# Side-chain swaps in a nanobody against the UPF0102 protein DIP1513

The target was the UPF0102 protein DIP1513 from Corynebacterium: MTATHNHYLAVLGEDFVAQQYANEGYDITARNVSFSVGEIDIIATSPQGEVVFIEVKTRSSSLMDAAEAVTPTKMRKIHRAASKWLQGKPFADIRFDVVAVHVDEYGELDMTRYQGVEHGAC

The starting binder was a nanobody (VHH): EVQLLESGGGEVQPGGSLRLSCAASGFNFRVFSMSWYRQAPGKQREWVSTIDPGGSTEYAESVKGRFTISRDNAKNTLYLQMSSLRAEDTAVYYCARAGIGLDGRHPEEIDVWGQGTLVTVKP

The two are predicted to dock like this:
Amino acid sequence: MTATHNHYLAVLGEDFVAQQYANEGYDITARNVSFSVGEIDIIATSPQGEVVFIEVKTRSSSLMDAAEAVTPTKMRKIHRAASKWLQGKPFADIRFDVVAVHVDEYGELDMTRYQGVEHGAC
Amino acid sequence: EVQLLESGGGEVQPGGSLRLSCAASGFNFRVFSMSWYRQAPGKQREWVSTIDPGGSTEYAESVKGRFTISRDNAKNTLYLQMSSLRAEDTAVYYCARAGIGLDGRHPEEIDVWGQGTLVTVKP
């Protein structure tokens, strides 16, 4: 019998990241925003009004250096989705963050944040 | 260190009710799918019910409508409310933690087992 896979690791990681940003004073403006051109996991607004588009990658592997970087194709989709979301909204400074989340065998979460990936590779 | 401790088993008449509890310690309970399994004498251990971290539940067909799984993350406790009990529900009931990211419907997905609590439904 094949093991049944539980796919809510991503939900756990996104909730953790959203909580960490909220604890730092960010407003969690939107989550799981989807357009035909791309998707955004979390949109947060800093206390100073900066809008941050956050991509979350969650892994439970014991191979600590096996985390996969966000690909250039994925970054382009995130930028396109951000552009769609910003249409018609007041001007704001923007930032793109990538957050890697690791979950250990005791269920403790840890994250590494890569801030400021604006105008990513293309 | 990582421990699951069941309680609440006992003898009950057909049609009766029991509530099983499982106290969890040594790990971040709220991020794991938790399951109940049972093993009748001479039988293989079988899956009964699962509750995921988000509160979504699944049940084996044989217990659906009669058993309710729940969790209290503040108390690190898993519950199984059993009602309309039948003789075929007689078994040792085990609390089980699925490996992270797994839903625990199959025994090979379980990385921590409790000691078990006996439920006897008397004829």

Residues are numbered sequentially along each chain, not by an antibody scheme. All structures and all effects on binding were computed, and none was measured.

In the starting model, the binder's CDR1 and framework residue V2 gathered around target Y106 and G107, where a loop runs into a strand. CDR2 faced Y8 on a target helix that also presented N6 and L12 to CDR1. CDR3 reached target V103 and E105 and lay along the target's N-terminus. Each step below was made on the best design so far and compared with it.

## Step 1: F27->I

F27->I in CDR1 was predicted to be severely damaging. Binder F27 had rested against target Y106, whereas the variant could not be placed on the target with confidence. Isoleucine, shorter and branched near the backbone, probably could not stand in for a flat ring beside the tyrosine.

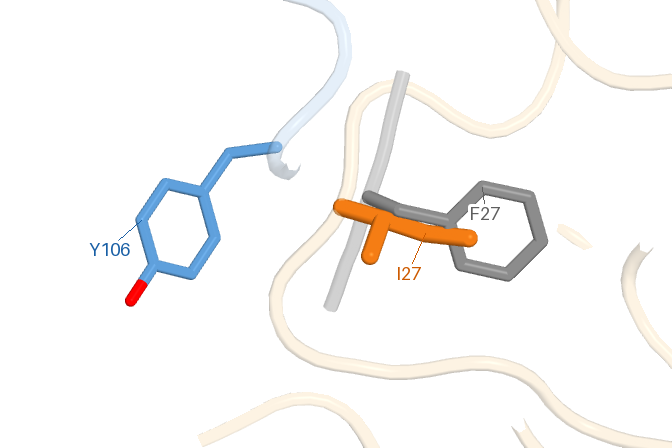
F27->I is shown beside target Y106, with the old side chain gray, the new one orange and the target's residues blue. Here and below, any dashes link polar atoms that lie close in one sampled model; the discussion ignores those that don't recur across predictions.

## Step 2: F27->M + H106->N

This pair was predicted to be tolerated, but brought no gain and was not kept. Binder M27 only grazed target Y106. In CDR3, N106 gave up the histidine's contact with target M1, while binder I100 gained one with target S60. Flexible methionine may have adapted to the space left by the ring, although the swaps could also have offset each other.

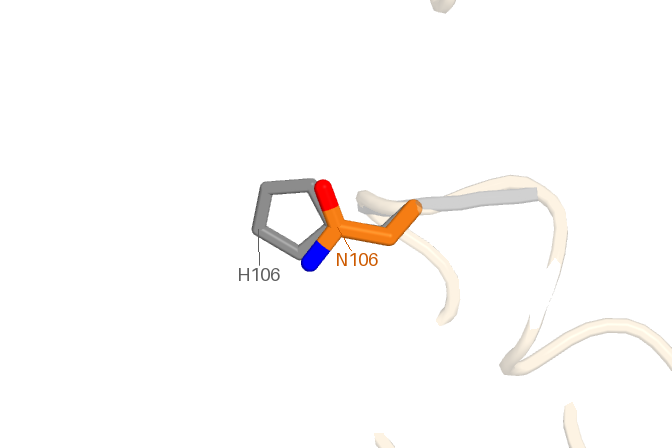
H106->N is shown with the old binder laid onto the new pose and no target residue near enough to draw.

## Step 3: R97->L

The prediction for R97->L in CDR3 was one of severe damage. The arginine had hydrogen-bonded to the backbone of target E105, and no reliable pose emerged without it. Leucine has neither the reach nor a side-chain donor for that bond, which plausibly explains the loss.

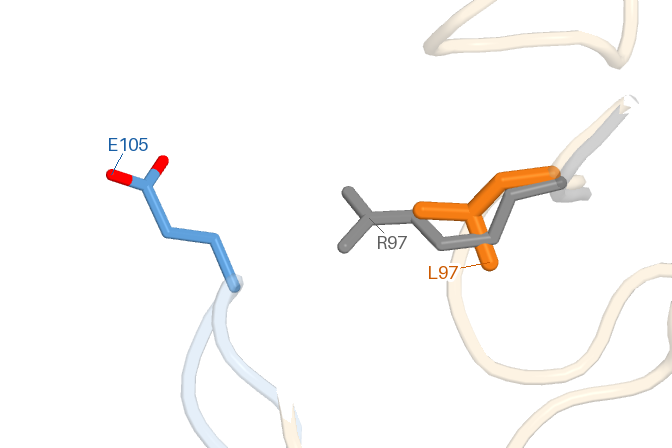
R97->L is shown near target E105, with the variant laid onto the earlier design's pose.

## Step 4: D52->L + E108->W

Together these swaps were predicted to be damaging. Binder D52 in CDR2 had lain against target Y8, and binder E108 in CDR3 had only brushed target M1 and T2. Both acids became larger hydrophobic residues, but the variant's placement was uncertain and neither swap could be singled out.

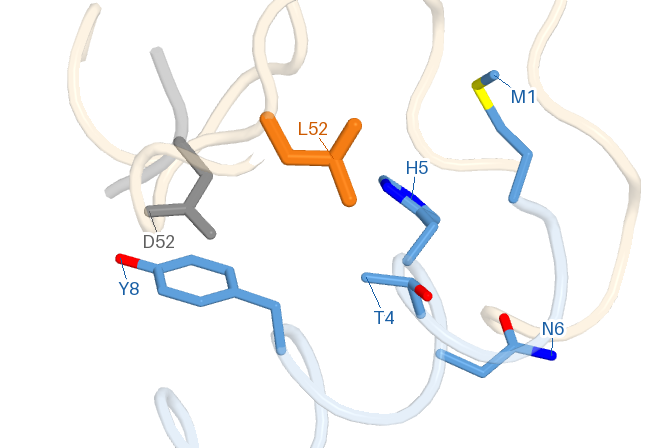
D52->L is shown with target M1, T4, H5, N6 and Y8.

## Step 5: N28->Y + H106->F

These aromatic swaps were predicted to be highly damaging. Binder N28 in CDR1 had shared a backbone hydrogen bond with target Y106 and had nestled against G107, bonding to its backbone too. Binder H106 had touched target M1. The variant had no dependable pose; tyrosine may have been too bulky so near the target backbone, though the histidine swap could have contributed.

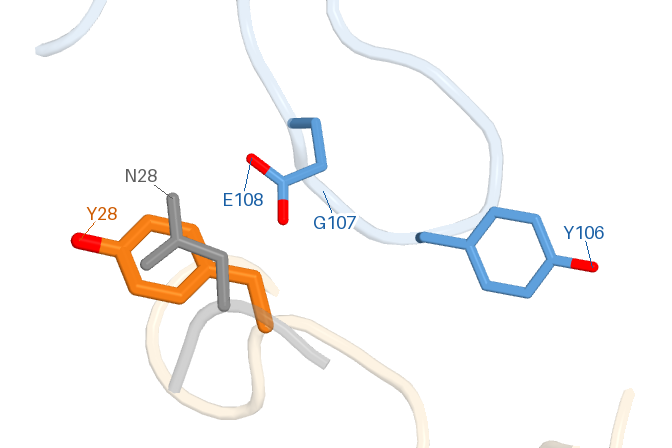
N28->Y is shown with target Y106, G107 and E108.

## Step 6: V31->I + S33->E

Severe damage was predicted for this CDR1 pair. Binder V31 had contacted target L12 and G107, and S33 had hydrogen-bonded to target N6. Both replacements were larger and one was charged, so crowding or a poorly solvated acid was possible, but no trustworthy pose was available to decide.

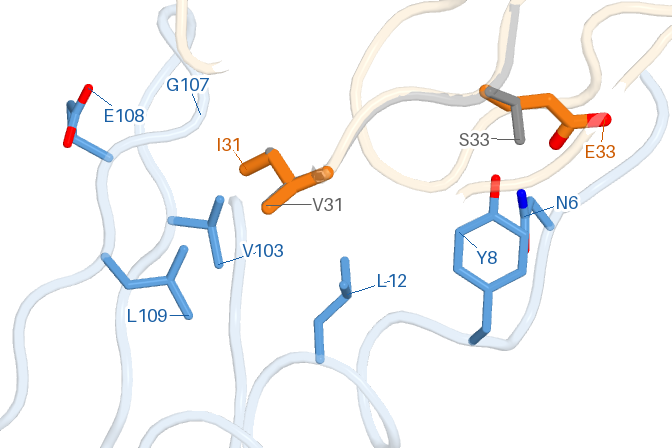
V31->I + S33->E is laid onto the earlier design's pose, among target residues including N6, Y8, L12 and G107.

## Step 7: V31->Y + P53->I

This combination was also predicted to be strongly damaging. Binder V31 had fitted against target L12 and G107, and P53 in CDR2 against target Y8, but the variant found no convincing position. Tyrosine may have overfilled the space between helix and strand, or losing proline may have loosened CDR2.

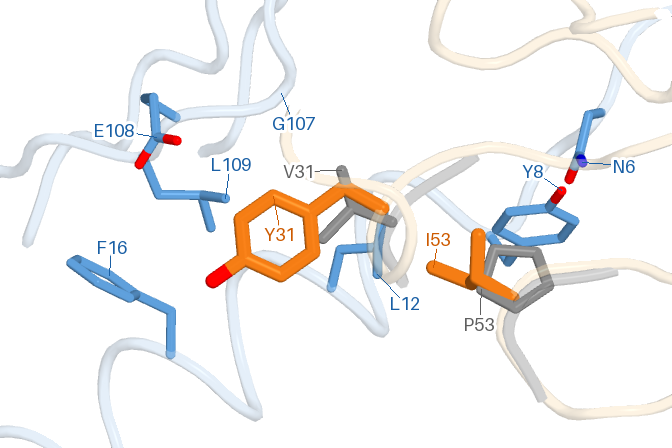
V31->Y + P53->I is laid onto the earlier design's pose, among target residues including Y8, L12, F16 and G107.

## Step 8: N28->T + H106->Y

In the predictions this pair was severely damaging. It replaced the binder residues that had met target Y106 and G107 and, separately, target M1, leaving the pose unresolved. Threonine is small and polar, so asparagine's amide geometry may have mattered beyond its size. As in step 5, however, the accompanying swap of binder H106 obscured the cause.

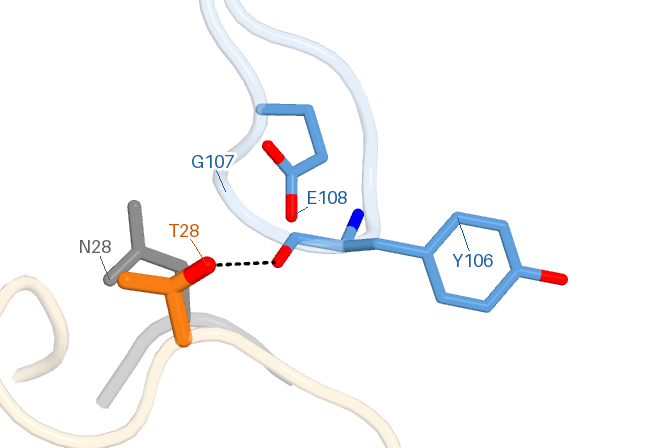
N28->T is shown with target Y106, G107 and E108.

## Step 9: H106->V + E109->H

These CDR3 swaps were predicted to be damaging. Binder E109 had lain along target A3 and T4, hydrogen-bonding to the T4 backbone, while H106 touched target M1. The variant could not be positioned reliably, and either swap might have disturbed the hold on the target's N-terminus.

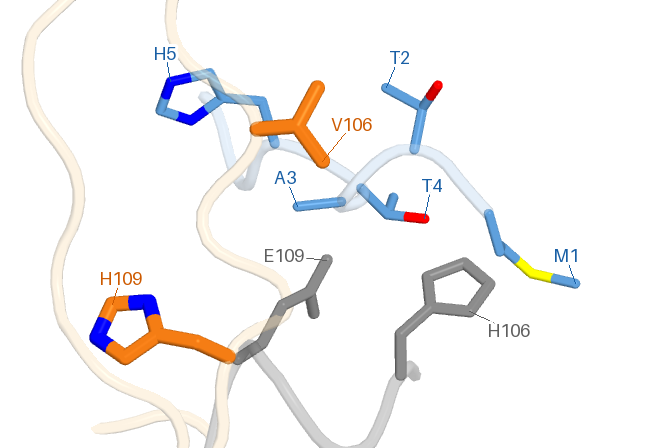
H106->V + E109->H is laid onto the earlier design's pose beside target M1 through H5.

## Step 10: F27->L

Leucine at binder position 27 was predicted to be very damaging. Where phenylalanine had met target Y106, the variant gave no secure pose. Together with step 1, this suggested that hydrophobicity alone was insufficient and that branched aliphatic side chains fitted poorly here.

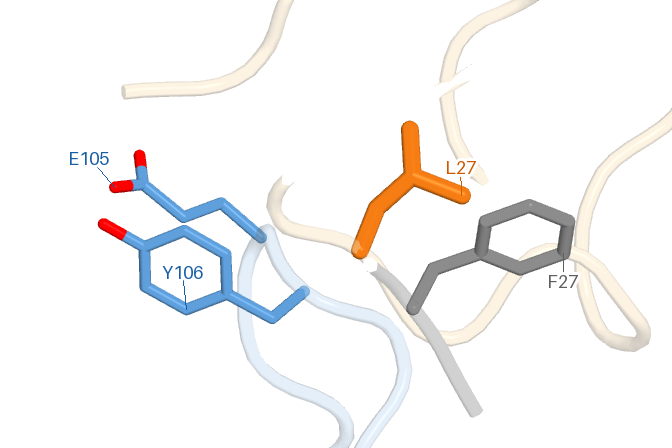
F27->L is shown with target E105 and Y106.

## Step 11: E109->D

E109->D was predicted to be severely damaging. The binder's glutamate had touched target A3 and bonded to the T4 backbone, whereas the aspartate variant lacked a credible pose. The swap preserved charge and removed just one methylene, so reach was probably what counted.

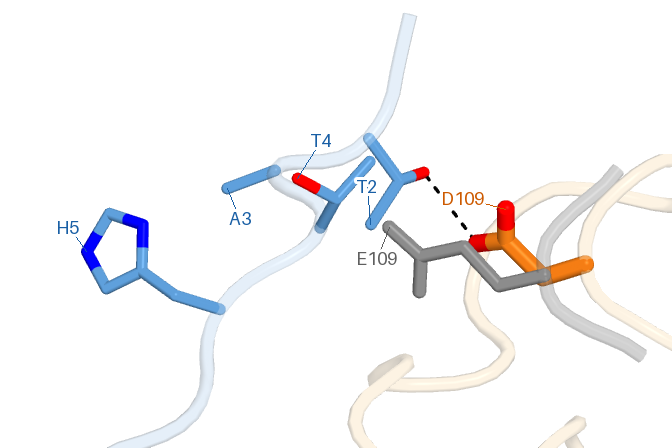
E109->D is shown with target T2, A3, T4 and H5.

## Step 12: H106->L

On its own, H106->L was predicted to be damaging, and the starting nanobody remained the best design so far. The binder's histidine had contacted target M1, and the new pose was uncertain. Losing that contact did not explain the result, since asparagine had lost it too in step 2. The position may instead have preferred a polar side chain.

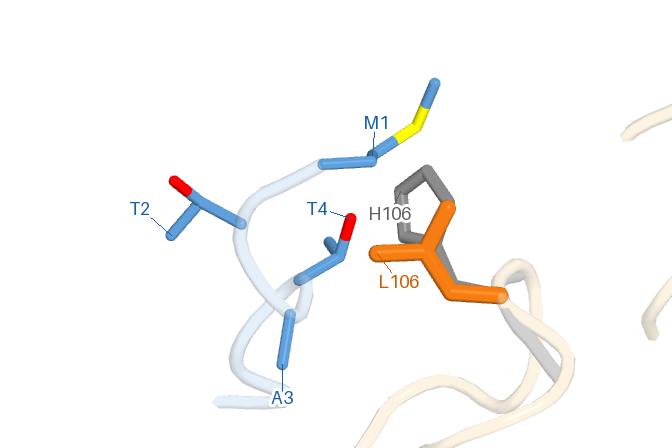
H106->L is laid onto the earlier design's pose beside target M1 through T4.

## Step 13: R30->Y + I100->V

This pair was predicted to be advantageous and was carried forward. In CDR1, R30 had made no lasting target contact, while Y30 lightly touched target L12 and L109. In CDR3, V100 kept the isoleucine's contact with target V103, added packing against S60, and used its backbone to hydrogen-bond to target S60 and S62.

Nearby, binder L102 reached target L63, and binder D103 bonded to the backbones of target T4 and N6. The smaller valine may have let CDR3 settle closer, but neither swap was tested alone.

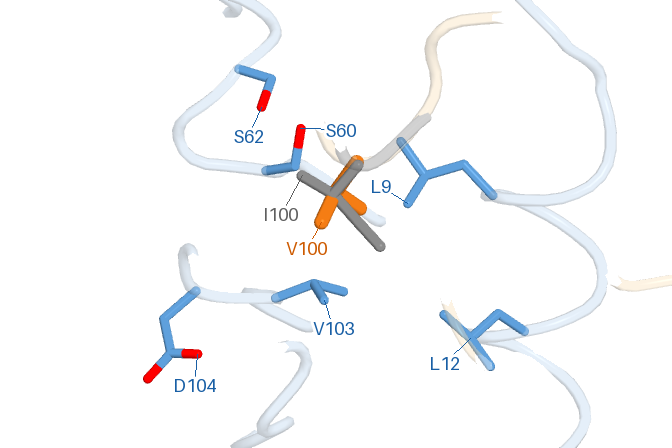
I100->V is shown with target L9, L12, S60, S62, V103 and D104.

## Step 14: G54->L

G54->L in CDR2 was predicted to be advantageous and joined Y30 and V100 in the best design so far. Glycine had scarcely reached target Y8, whereas leucine packed against both Y8 and V11, probably covering a hydrophobic patch on the helix.

Binder P53 also gained contact with target L12, and the backbones of binder G101 and L102 hydrogen-bonded to target Y8. These gains apparently outweighed the loss of the bonds from binder S33 to target N6 and from binder V100 to target S60 and S62.

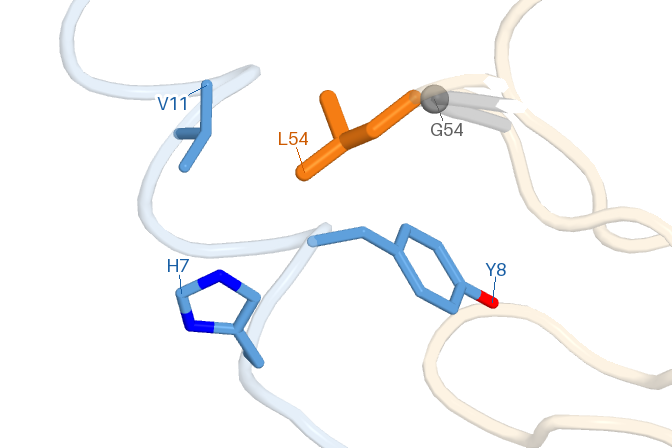
G54->L is shown with target H7, Y8 and V11.

## Step 15: P53->A

Predicted to be damaging, P53->A was not retained. Alanine still touched target Y8 but lacked proline's contact with L12. Binder L102 lost its backbone bond to target Y8, although V100 regained its bond to target S60. The proline ring likely supplied both packing surface and rigidity opposite the helix.

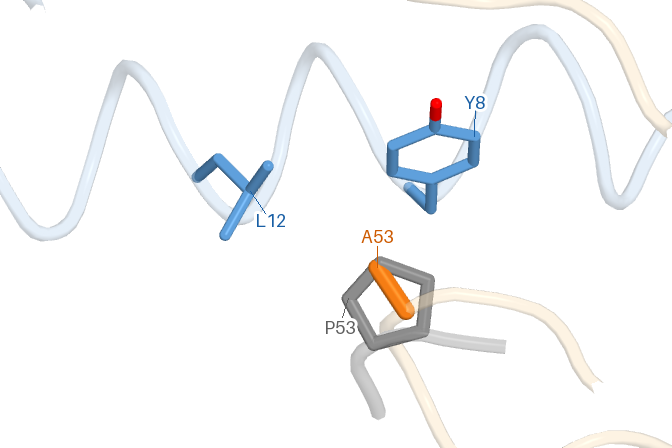
P53->A is shown with target Y8 and L12.

## Step 16: F27->Y

F27->Y was predicted to be tolerated, with essentially no change, so phenylalanine stayed. Tyrosine preserved the packing against target Y106, consistent with an aromatic ring suiting this position. A hydrogen bond from binder N28 to target E108 disappeared at no evident net cost.

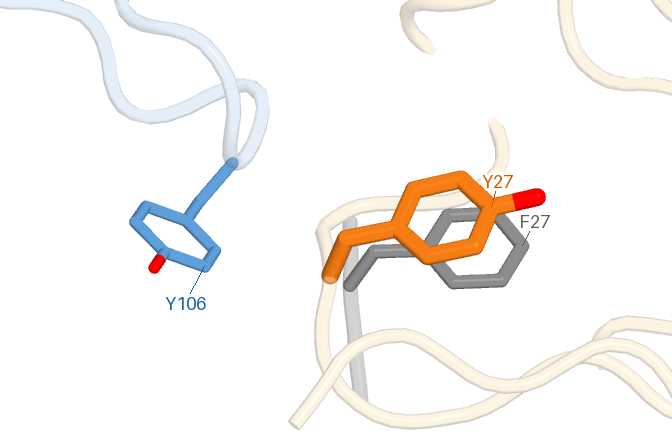
F27->Y is shown beside target Y106.

## Step 17: V31->P + L102->S

These swaps were predicted to be damaging and were set aside. Binder P31 kept the valine's contact with target G107 but exchanged L12 for V103 and L109. Binder S102 merely skimmed target Y8, to which the L102 backbone had bonded, and binder N28 lost its bond to target E108. Proline may have reshaped CDR1, or serine may have let CDR3 shift; the effects could not be separated.

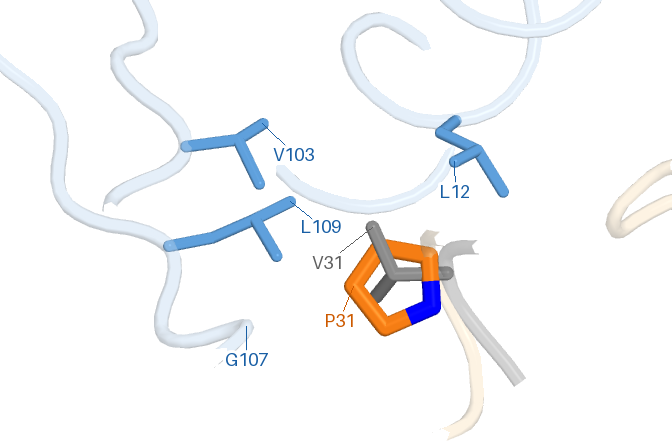
V31->P is shown with target L12, V103, G107 and L109.

## R30->Y + G54->L + I100->V

The best design overall came from step 14 and carried these three swaps. It was predicted to bind far better than the start, with moderate confidence in the modelled interface.

Its sequence was: EVQLLESGGGEVQPGGSLRLSCAASGFNFYVFSMSWYRQAPGKQREWVSTIDPLGSTEYAESVKGRFTISRDNAKNTLYLQMSSLRAEDTAVYYCARAGVGLDGRHPEEIDVWGQGTLVTVKP

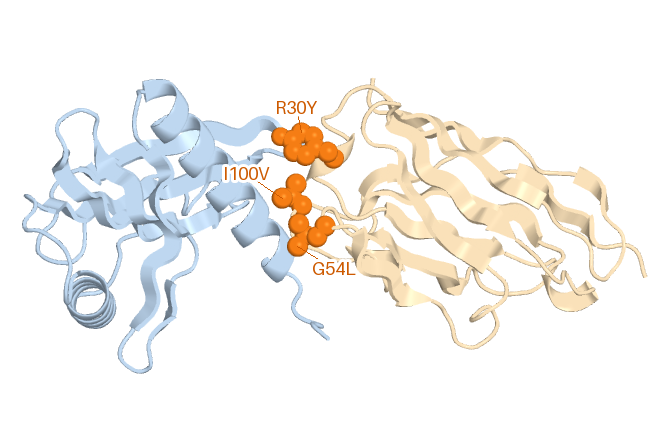
The whole final complex is shown with the target pale blue, the binder pale orange and the side chains that differ from the start as orange spheres.

## What the predictions favored

Around target E105 to G107, the predictions favored keeping binder V2, F27, N28, F32 and R97. Position 27 accepted phenylalanine or tyrosine, and methionine in a paired swap, but not leucine or isoleucine. Long, polar R97 suited the target backbone, and N28 appeared to as well, although it was changed only in pairs.

Against the target helix at Y8, V11 and L12, they favored hydrophobic cover from binder P53 and L54, each supported by a single swap. Paired swaps gave less direct support to binder Y30 and a compact V31 beside target L12, to V100 against target S60 and V103, and to L102, whose backbone joined that of G101 in bonding to target Y8.

Near the target's N-terminus, the starting design fared best with a polar residue at binder position 106 and glutamate's full length at 109, though neither was among the final design's main contacts. Overall, the predictions argued against shortening side chains that reached the target backbone or adding bulk at binder positions 28, 31 and 33, and in favor of adding nonpolar surface where CDR2 faced the helix.